Engineer: The target is the sulfur carrier protein ThiS from Enterobacterales: MKITVNGDEITQAEATTVLRLLEKLALNAPGTALALNASILPRTQWEHHALRDGDELVIFQAIAGG

The starting antibody Fv, numbered sequentially along each chain, is: VH: QVQLVQSGAEVKKPGSSVKVSCKASGGNFSELILSWVRQAPGQGLEWMGWIPPLEGVANYAQKFQGRVIITADESSNTAYMELNSLKSEDTAVYYCAKITIVPKDEDVKVIGLNFDIWGQGTMVTVSS VL: DIVLTQTPLSLPVSLGDQASISCRSSQSVLYSNGKTLLHWYLQKPGQSPKLLIYKISKRASGVPDRFSGSGSGTDFTLKISRVEAEDLGVYFCSQENHNHQFTFGAGTKLELK

This is the structural model for those sequences.
Amino acid sequence: MKITVNGDEITQAEATTVLRLLEKLALNAPGTALALNASILPRTQWEHHALRDGDELVIFQAIAGG
Amino acid sequence: QVQLVQSGAEVKKPGSSVKVSCKASGGNFSELILSWVRQAPGQGLEWMGWIPPLEGVANYAQKFQGRVIITADESSNTAYMELNSLKSEDTAVYYCAKITIVPKDEDVKVIGLNFDIWGQGTMVTVSS
Amino acid sequence: DIVLTQTPLSLPVSLGDQASISCRSSQSVLYSNGKTLLHWYLQKPGQSPKLLIYKISKRASGVPDRFSGSGSGTDFTLKISRVEAEDLGVYFCSQENHNHQFTFGAGTKLELK
Repeated sequence: MKITVNGDEITQAEATTVLRLLEKLALNAPGTALALNASILPRTQWEHHALRDGDELVIFQAIAGG
Repeated sequence: QVQLVQSGAEVKKPGSSVKVSCKASGGNFSELILSWVRQAPGQGLEWMGWIPPLEGVANYAQKFQGRVIITADESSNTAYMELNSLKSEDTAVYYCAKITIVPKDEDVKVIGLNFDIWGQGTMVTVSS
Repeated sequence: DIVLTQTPLSLPVSLGDQASISCRSSQSVLYSNGKTLLHWYLQKPGQSPKLLIYKISKRASGVPDRFSGSGSGTDFTLKISRVEAEDLGVYFCSQENHNHQFTFGAGTKLELK
């Protein structure tokens, strides 16, 4: 499947969840917020939310390290 | 529809601090990202920072790093901006605004952010 | 740091005139597809700013088609084909970088002659 993260397309070969993807990309630091398809997805939902082909993720992180 | 209502005008002395509130209603507070923007009299807009209220960690403009603290309180659906060590040039209207996420499309294949909904503004006057 | 320079700072018009406002960035802010995220806001007297144009040329909801935006690289333009009384106020351009940080131009005041 193809996923967009902050405007960059990535190819994900197998089914995965939002949390697994963010962990793989090291984008799950505390204080990180996520929009999925232009709607905020609360962190409490990341573990069980399955990603689908064409999903678009926007990552909001604090600039000063965590 | 989300509405943003800010606290009232304040008069402050140099060297003091101010804390402006922004209460959100008509939406899910934890799904918002709120930003602060100020406007000195007769001048342009300055972006100060934003906060996703659920995560509670703000992103700041470099100019304000170290002087501004942006926080959020989920129990009251309220975000706060505190500006320390006030000077006369900090006299301005302080706005809170909701960040709107605009997905990419066929013409512009980049996600965009803009400020769609604004509070009414809070005048902060710094004078001796 | 990106600086947005608007010209003119004041634009006197008569109702029905065509108006053109320029915004120039100090450097090109390019995303991976070569696009710059530039937005326009209108602040009417006594009001908060309101989104007018986003992503260079896209009109926000409820914005009349007499407003148009264009530009690329470092040079951007907002045009009003026929100025109406409700169009008076201060126009700001704004840019967004890939770290979700924002800057604004100093504003252009559209006012009656």

Analyst: Every structure and binding outcome here comes from computation rather than experiment.

Engineer: Following VH A58->G + VH N59->H, how does binding compare with the starting template?

Analyst: It is predicted to be worse. In the template, VH N59 hydrogen-bonds to the backbone of target Q61 and rests against target I63, while VH A58 grazes target A62. The variant cannot be placed reliably, so losing that bond is only a possible cause.

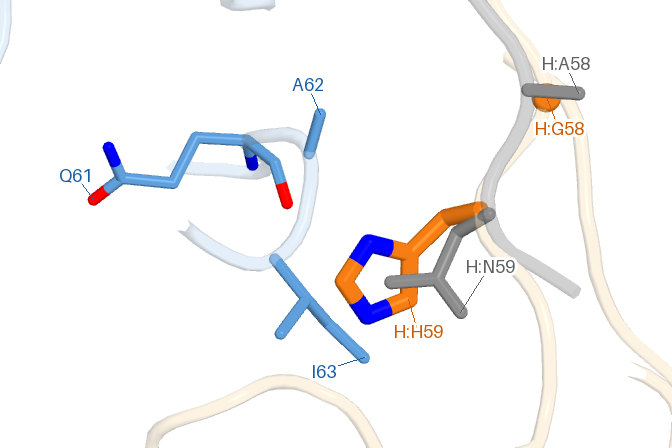
VH N59->H + VH A58->G near target Q61, A62 and I63, with old side chains gray, new ones orange and target residues blue. In every panel, a dashed line is a polar contact in that particular model; some don't hold up in repeat predictions, and the text doesn't count them.

Engineer: What's the likely effect of VH P52->R + VL H100->L?

Analyst: A large predicted loss in binding. VH P52 sits against target A33, and VL H100 against target V58. No dependable pose emerges for the variant. A long, charged arginine may fit poorly beside that nonpolar alanine, but either edit could be responsible.

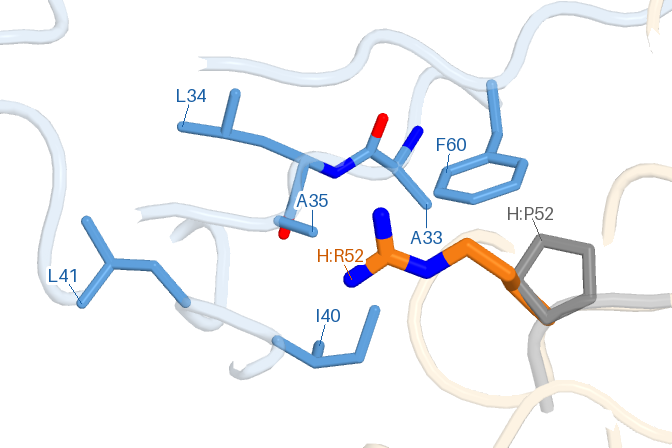
VH P52->R, laid onto the template's pose, near target A33, I40 and F60.

Engineer: Does VH S30->N + VH E31->G + VH V57->E improve affinity?

Analyst: No, predicted affinity drops. VH E31 lies against target I40, which VH S30 skims, and VH V57 meets target G31 and A62. Glycine removes a side chain and glutamate brings charge to a nonpolar contact. Either might hurt, but the new pose is too uncertain to tell.

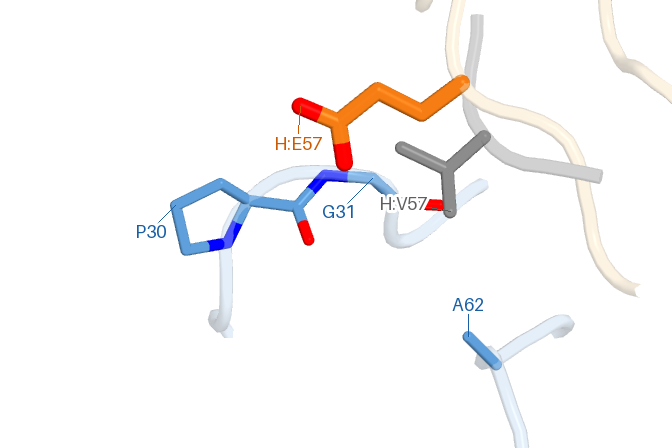
VH V57->E near target P30, G31 and A62.

Engineer: Does VH P52->V + VL T36->P make the association less stable?

Analyst: No, the modelled association becomes far more stable, and this variant becomes the template. In CDR-H2, VH V52 keeps the contact with target A33 and also reaches target I40 and F60. Nearby, VH L54 gains target I40, VH V57 gains target A33, and VH E55 bonds to the backbone of target R43, although VH P103 loses target A38. Valine plausibly fills a hydrophobic patch better. VL position 36 makes no lasting contact before or after, but could contribute indirectly.

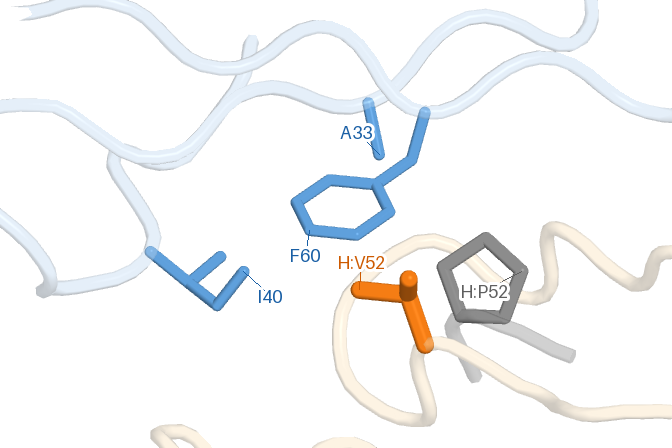
VH P52->V with target A33, I40 and F60.

Engineer: Would the VH E31->Q variant bind better or worse than this template?

Analyst: Better, by prediction, and the edit is kept. In this template, VH E31 in CDR-H1 only brushes target I40. Glutamine packs against target S39 and I40 and hydrogen-bonds to the latter's backbone. Its neutral amide can donate a hydrogen bond, unlike a carboxylate, which may explain the gain even though VL Y31 loses its packing against target N6.

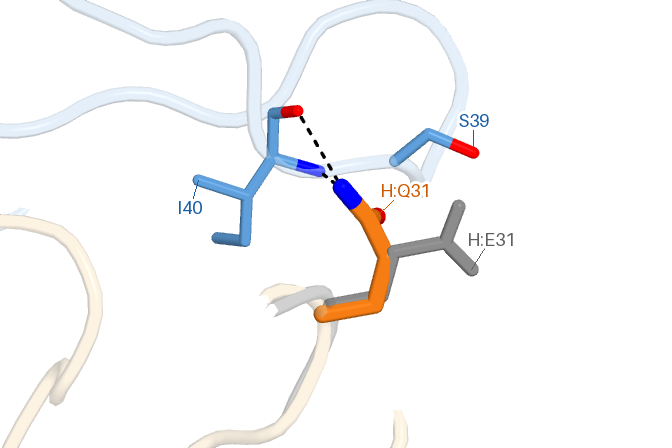
VH E31->Q beside target S39 and I40.

Engineer: Is it true, as my colleague thinks, that VL L30->V + VL L37->V + VL H100->P binds more poorly?

Analyst: No, it is predicted to bind more strongly, and all three edits enter the template. Neither VL position 30 nor 37 steadily touches the target before or after. In CDR-L3, proline retains histidine's contact with target F60 but gives up target V58 and a bond to the backbone of target I59. Elsewhere, VH W50, E55 and I101 gain target Q61, P42 and V58 respectively, while VH V57 loses some packing and VH Y60 a backbone bond. Proline may favorably stiffen the loop, though its share is not isolated.

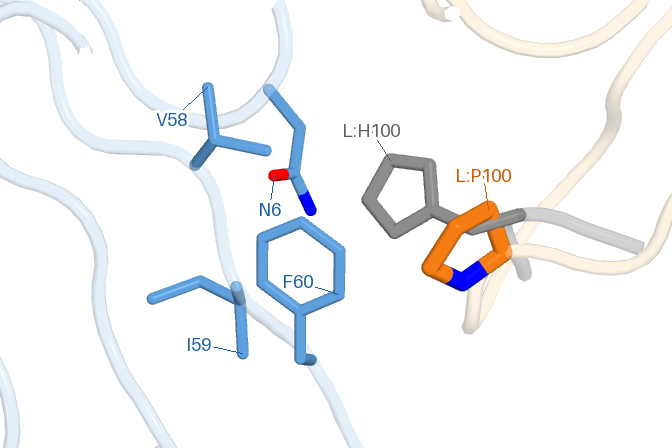
VL H100->P near target N6, V58, I59 and F60.

Engineer: Following VH W50->L + VH N59->G + VL Y31->N, how does binding compare?

Analyst: It is computed to be far worse. VH L50 keeps target F60 but loses target Q61, and VH G59 lacks the bond to that glutamine's backbone. VL N31 meets target G7, whereas tyrosine bonded to target N6. VH I101 also leaves target V58 and F60. Shrinking three contacting side chains probably removes more than the new contacts replace.

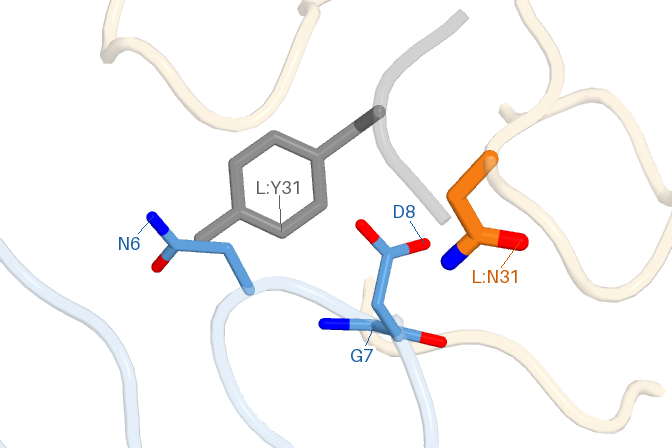
VL Y31->N near target N6, G7 and D8, with the old binder laid onto the new pose.

Engineer: What's the likely effect of VH L113->T + VL Y31->F + VL N33->L?

Analyst: A loss in binding is expected. Without tyrosine's hydroxyl, VL F31 loses the hydrogen bond to target N6. VL position 33 shifts from target D8 to N6, and VH position 113 loses its faint touch on target F60. This polar stretch of the target may prefer polar partners in CDR-L1.

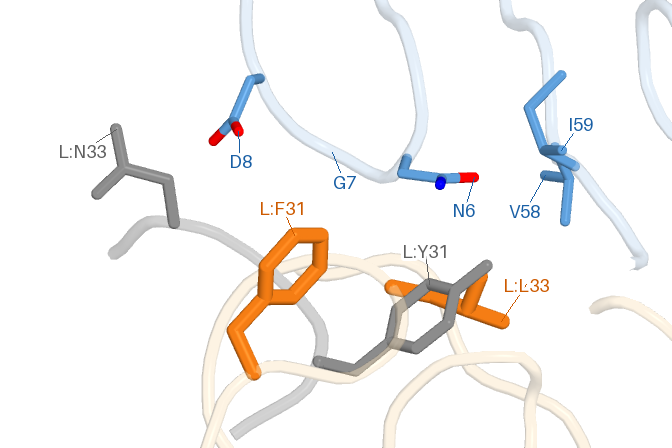
VL Y31->F + VL N33->L near target N6, G7 and D8.

Engineer: Does VH P103->G + VL S32->K improve affinity?

Analyst: No, predicted affinity is steady, so the template stays. VH position 103 just grazes target E56 either way. VL S32 skims target N6, G7 and D8, while lysine reaches target E9 and bonds to its backbone. The cost of ordering a flexible lysine might offset that bond.

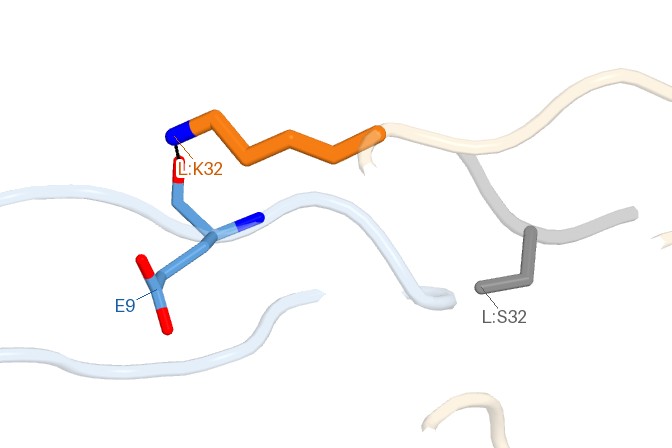
VL S32->K near target E9, with the old binder laid onto the new pose.

Engineer: Does VH A58->T make the association less stable?

Analyst: No, modelled stability is about the same, and the edit is not kept. Alanine lightly touches target A62, and threonine adds only a brush with target I63, while VH V57 loses target A62. This side chain seems peripheral.

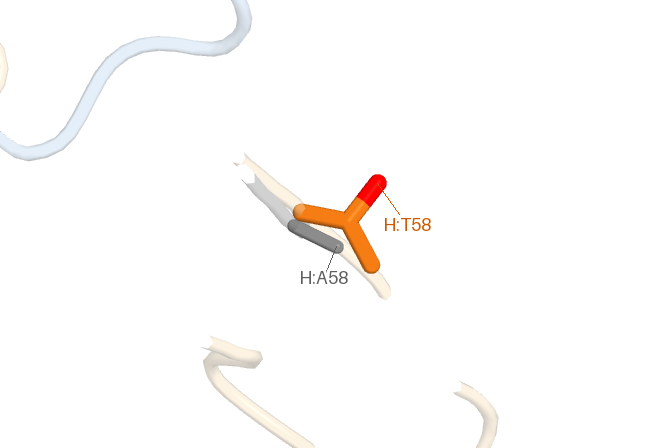
VH A58->T, with no target residue close enough to be drawn.

Engineer: Is my colleague's guess of poorer binding borne out for VH I33->V + VL Y31->H + VL S32->N?

Analyst: No, predicted binding is comparable, and the template stands. VH V33 keeps target F60 but loses target I40, and VL H31 rests against target N6 without tyrosine's hydrogen bond. Where serine made only glancing contact, VL N32 forms backbone-mediated bonds with target N6 and D8, which may compensate.

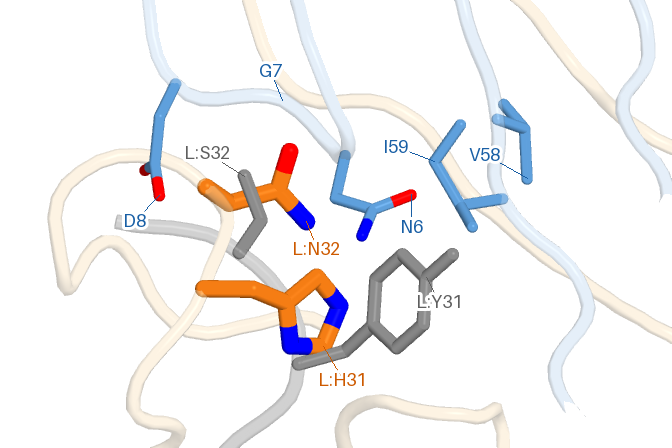
VL Y31->H + VL S32->N beside target N6, G7 and D8.

Engineer: Would VH S30->T + VH L54->I + VH E55->T bind better or worse?

Analyst: Worse, in the prediction. VH I54 only skims target I40 and P42, where leucine packed. VH T55 keeps target A33 but loses target P42 and the bond to the backbone of target R43. VH position 30 stays marginal. Side chains that branch close to the backbone may lack the reach this part of CDR-H2 needs.

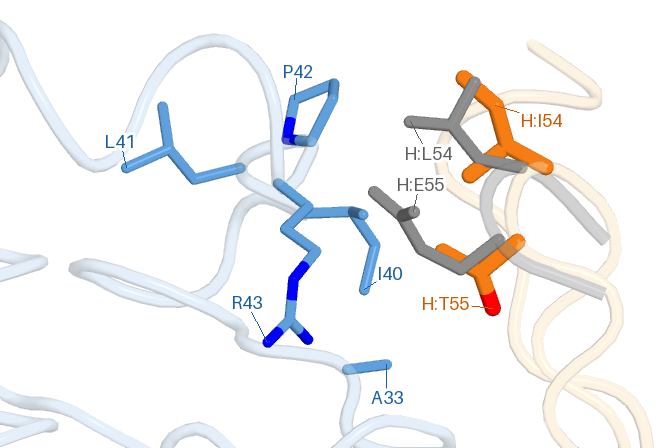
VH E55->T + VH L54->I near target A33, I40, P42 and R43.

Engineer: Following VH V52->F, how does binding compare with the template?

Analyst: It is predicted to be far worse. Phenylalanine touches target A33, I40 and F60, just as valine does, but VH I33 and L54 lose target I40, and VH Q31 loses target S39. The ring probably overfills the space and displaces its neighbors. A new bond from VL S32 to target D8 does not make up for it.

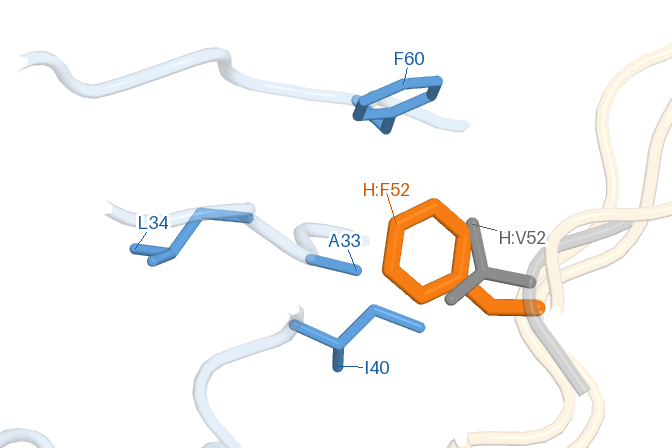
VH V52->F among target A33, L34, I40 and F60.

Engineer: What's the likely effect of VH E55->F + VH V57->A + VL Y31->L?

Analyst: A large computed loss in binding. VH F55 spreads over more surface, including target L41 and W46, but forfeits the bond to the backbone of target R43. VH A57 retains little of valine's packing, VL L31 cannot bond to target N6, and VH V52 loses target I40. Extra hydrophobic coverage apparently cannot replace those interactions.

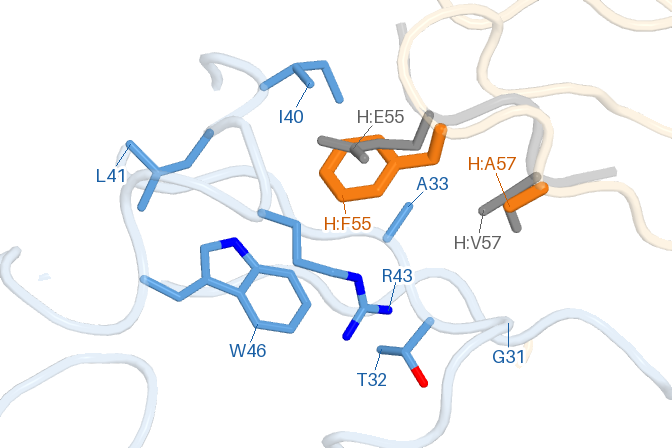
VH E55->F + VH V57->A near target G31, A33, R43 and W46.

Engineer: Does VH A58->N + VL S32->W + VL P100->R improve affinity?

Analyst: No, modelled affinity drops. VL R100 keeps target F60 and adds bonds to target N6 and the target I59 backbone. At the two formerly marginal positions, VL W32 meets target N6 and VH N58 pairs backbones with target I63. However, VH W50 and N59 lose their holds on target Q61, and VH E55 loses target P42. Those interactions may matter more than the additions.

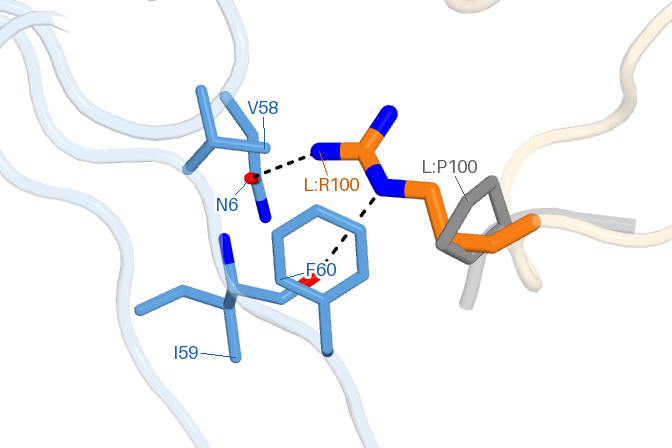
VL P100->R near target N6, V58, I59 and F60.

Engineer: Does VH E55->D + VL N33->S + VL P100->H make the association less stable?

Analyst: Yes, it is predicted to be less stable. Aspartate keeps the charge but misses target P42 and the target R43 backbone, suggesting that length matters at VH position 55. Serine loosens the contact with target D8. Restoring VL H100 recovers target V58 and the bond to target I59, while VH W50 loses target Q61 and VH I101 loses target V58. No edit can be blamed alone.

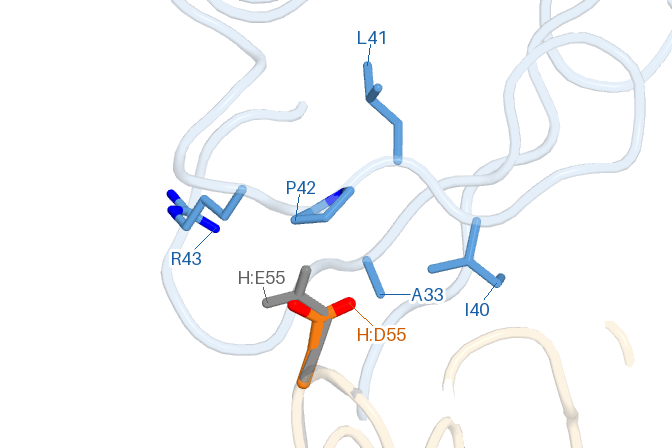
VH E55->D near target A33, P42 and R43.

Engineer: My colleague expects VH Q31->T + VH I111->W + VL Y31->V to bind more poorly. Is that so?

Analyst: Yes, the prediction agrees. VH T31 loses target S39 and the bond to the target I40 backbone, and VL V31 no longer holds target N6. In CDR-H3, VH W111 keeps target N6 and V58 but loses target G7. The missing hydrogen bonds are a plausible cause, though tryptophan's bulk could contribute.

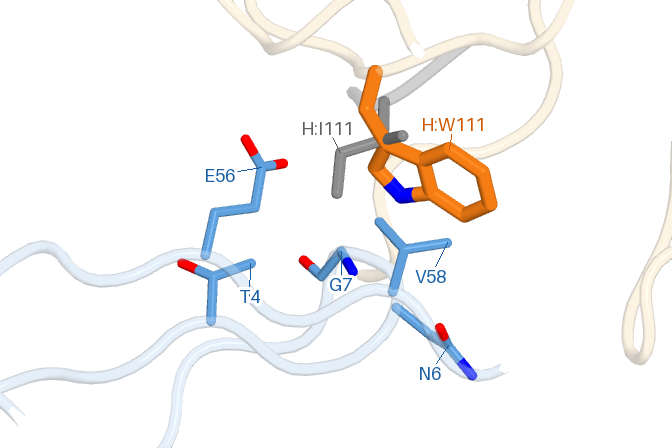
VH I111->W near target N6, G7 and V58.

Engineer: Would VH I33->V alone bind better or worse?

Analyst: Neither; computed binding is about the same, so isoleucine stays. Here valine retains both target I40 and F60, although VH I101 loses target V58 and VH K104 loses a backbone bond with target E56. The position seems to tolerate a slightly smaller aliphatic residue.

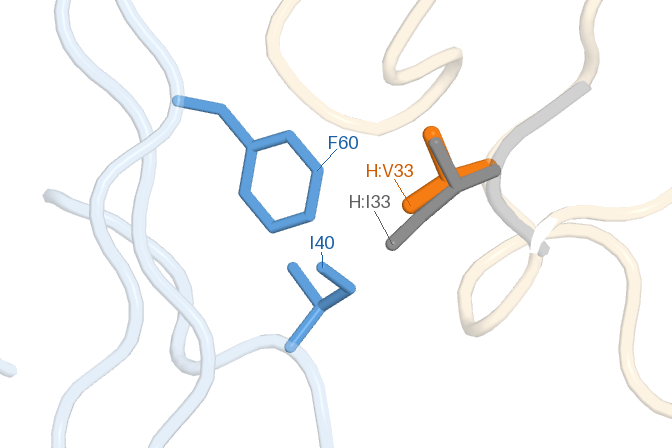
VH I33->V beside target I40 and F60.

Engineer: Which design is best overall?

Analyst: The template carrying VH E31->Q + VH P52->V + VL L30->V + VL T36->P + VL L37->V + VL H100->P. It is predicted to bind far better than the start, with a confidently modelled interface. Its sequence is: VH: QVQLVQSGAEVKKPGSSVKVSCKASGGNFSQLILSWVRQAPGQGLEWMGWIVPLEGVANYAQKFQGRVIITADESSNTAYMELNSLKSEDTAVYYCAKITIVPKDEDVKVIGLNFDIWGQGTMVTVSS VL: DIVLTQTPLSLPVSLGDQASISCRSSQSVVYSNGKPVLHWYLQKPGQSPKLLIYKISKRASGVPDRFSGSGSGTDFTLKISRVEAEDLGVYFCSQENHNPQFTFGAGTKLELK

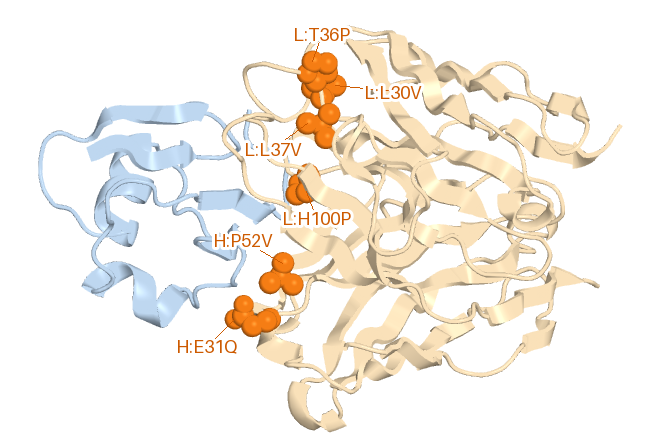
The whole final complex, with the target pale blue, the binder pale orange and side chains that differ from the start as orange spheres.

Engineer: What does this target want from a binder?

Analyst: The predictions favor closely fitted hydrophobic packing over target A33, I40, V58 and F60. That means compact valine at VH 52, aliphatic side chains at VH 33, 54, 57, 101 and 111, tryptophan at VH 50 and proline at VL 100.

Around that patch, they favor polar side chains that reach the target's backbone: VH Q31 to target I40, VH E55 to target R43, and VH N59 to target Q61. Target N6 and D8 appear to suit partners with polar groups, such as VL Y31 and N33.

They disfavor bulk at VH 52 and, judging only from combined edits, shorter or aromatic replacements for VH E55, smaller residues at VH 50 and 59, and purely nonpolar ones at VL 31. Extra contacts tend not to improve predicted binding when they cost these hydrogen bonds or disturb the central packing.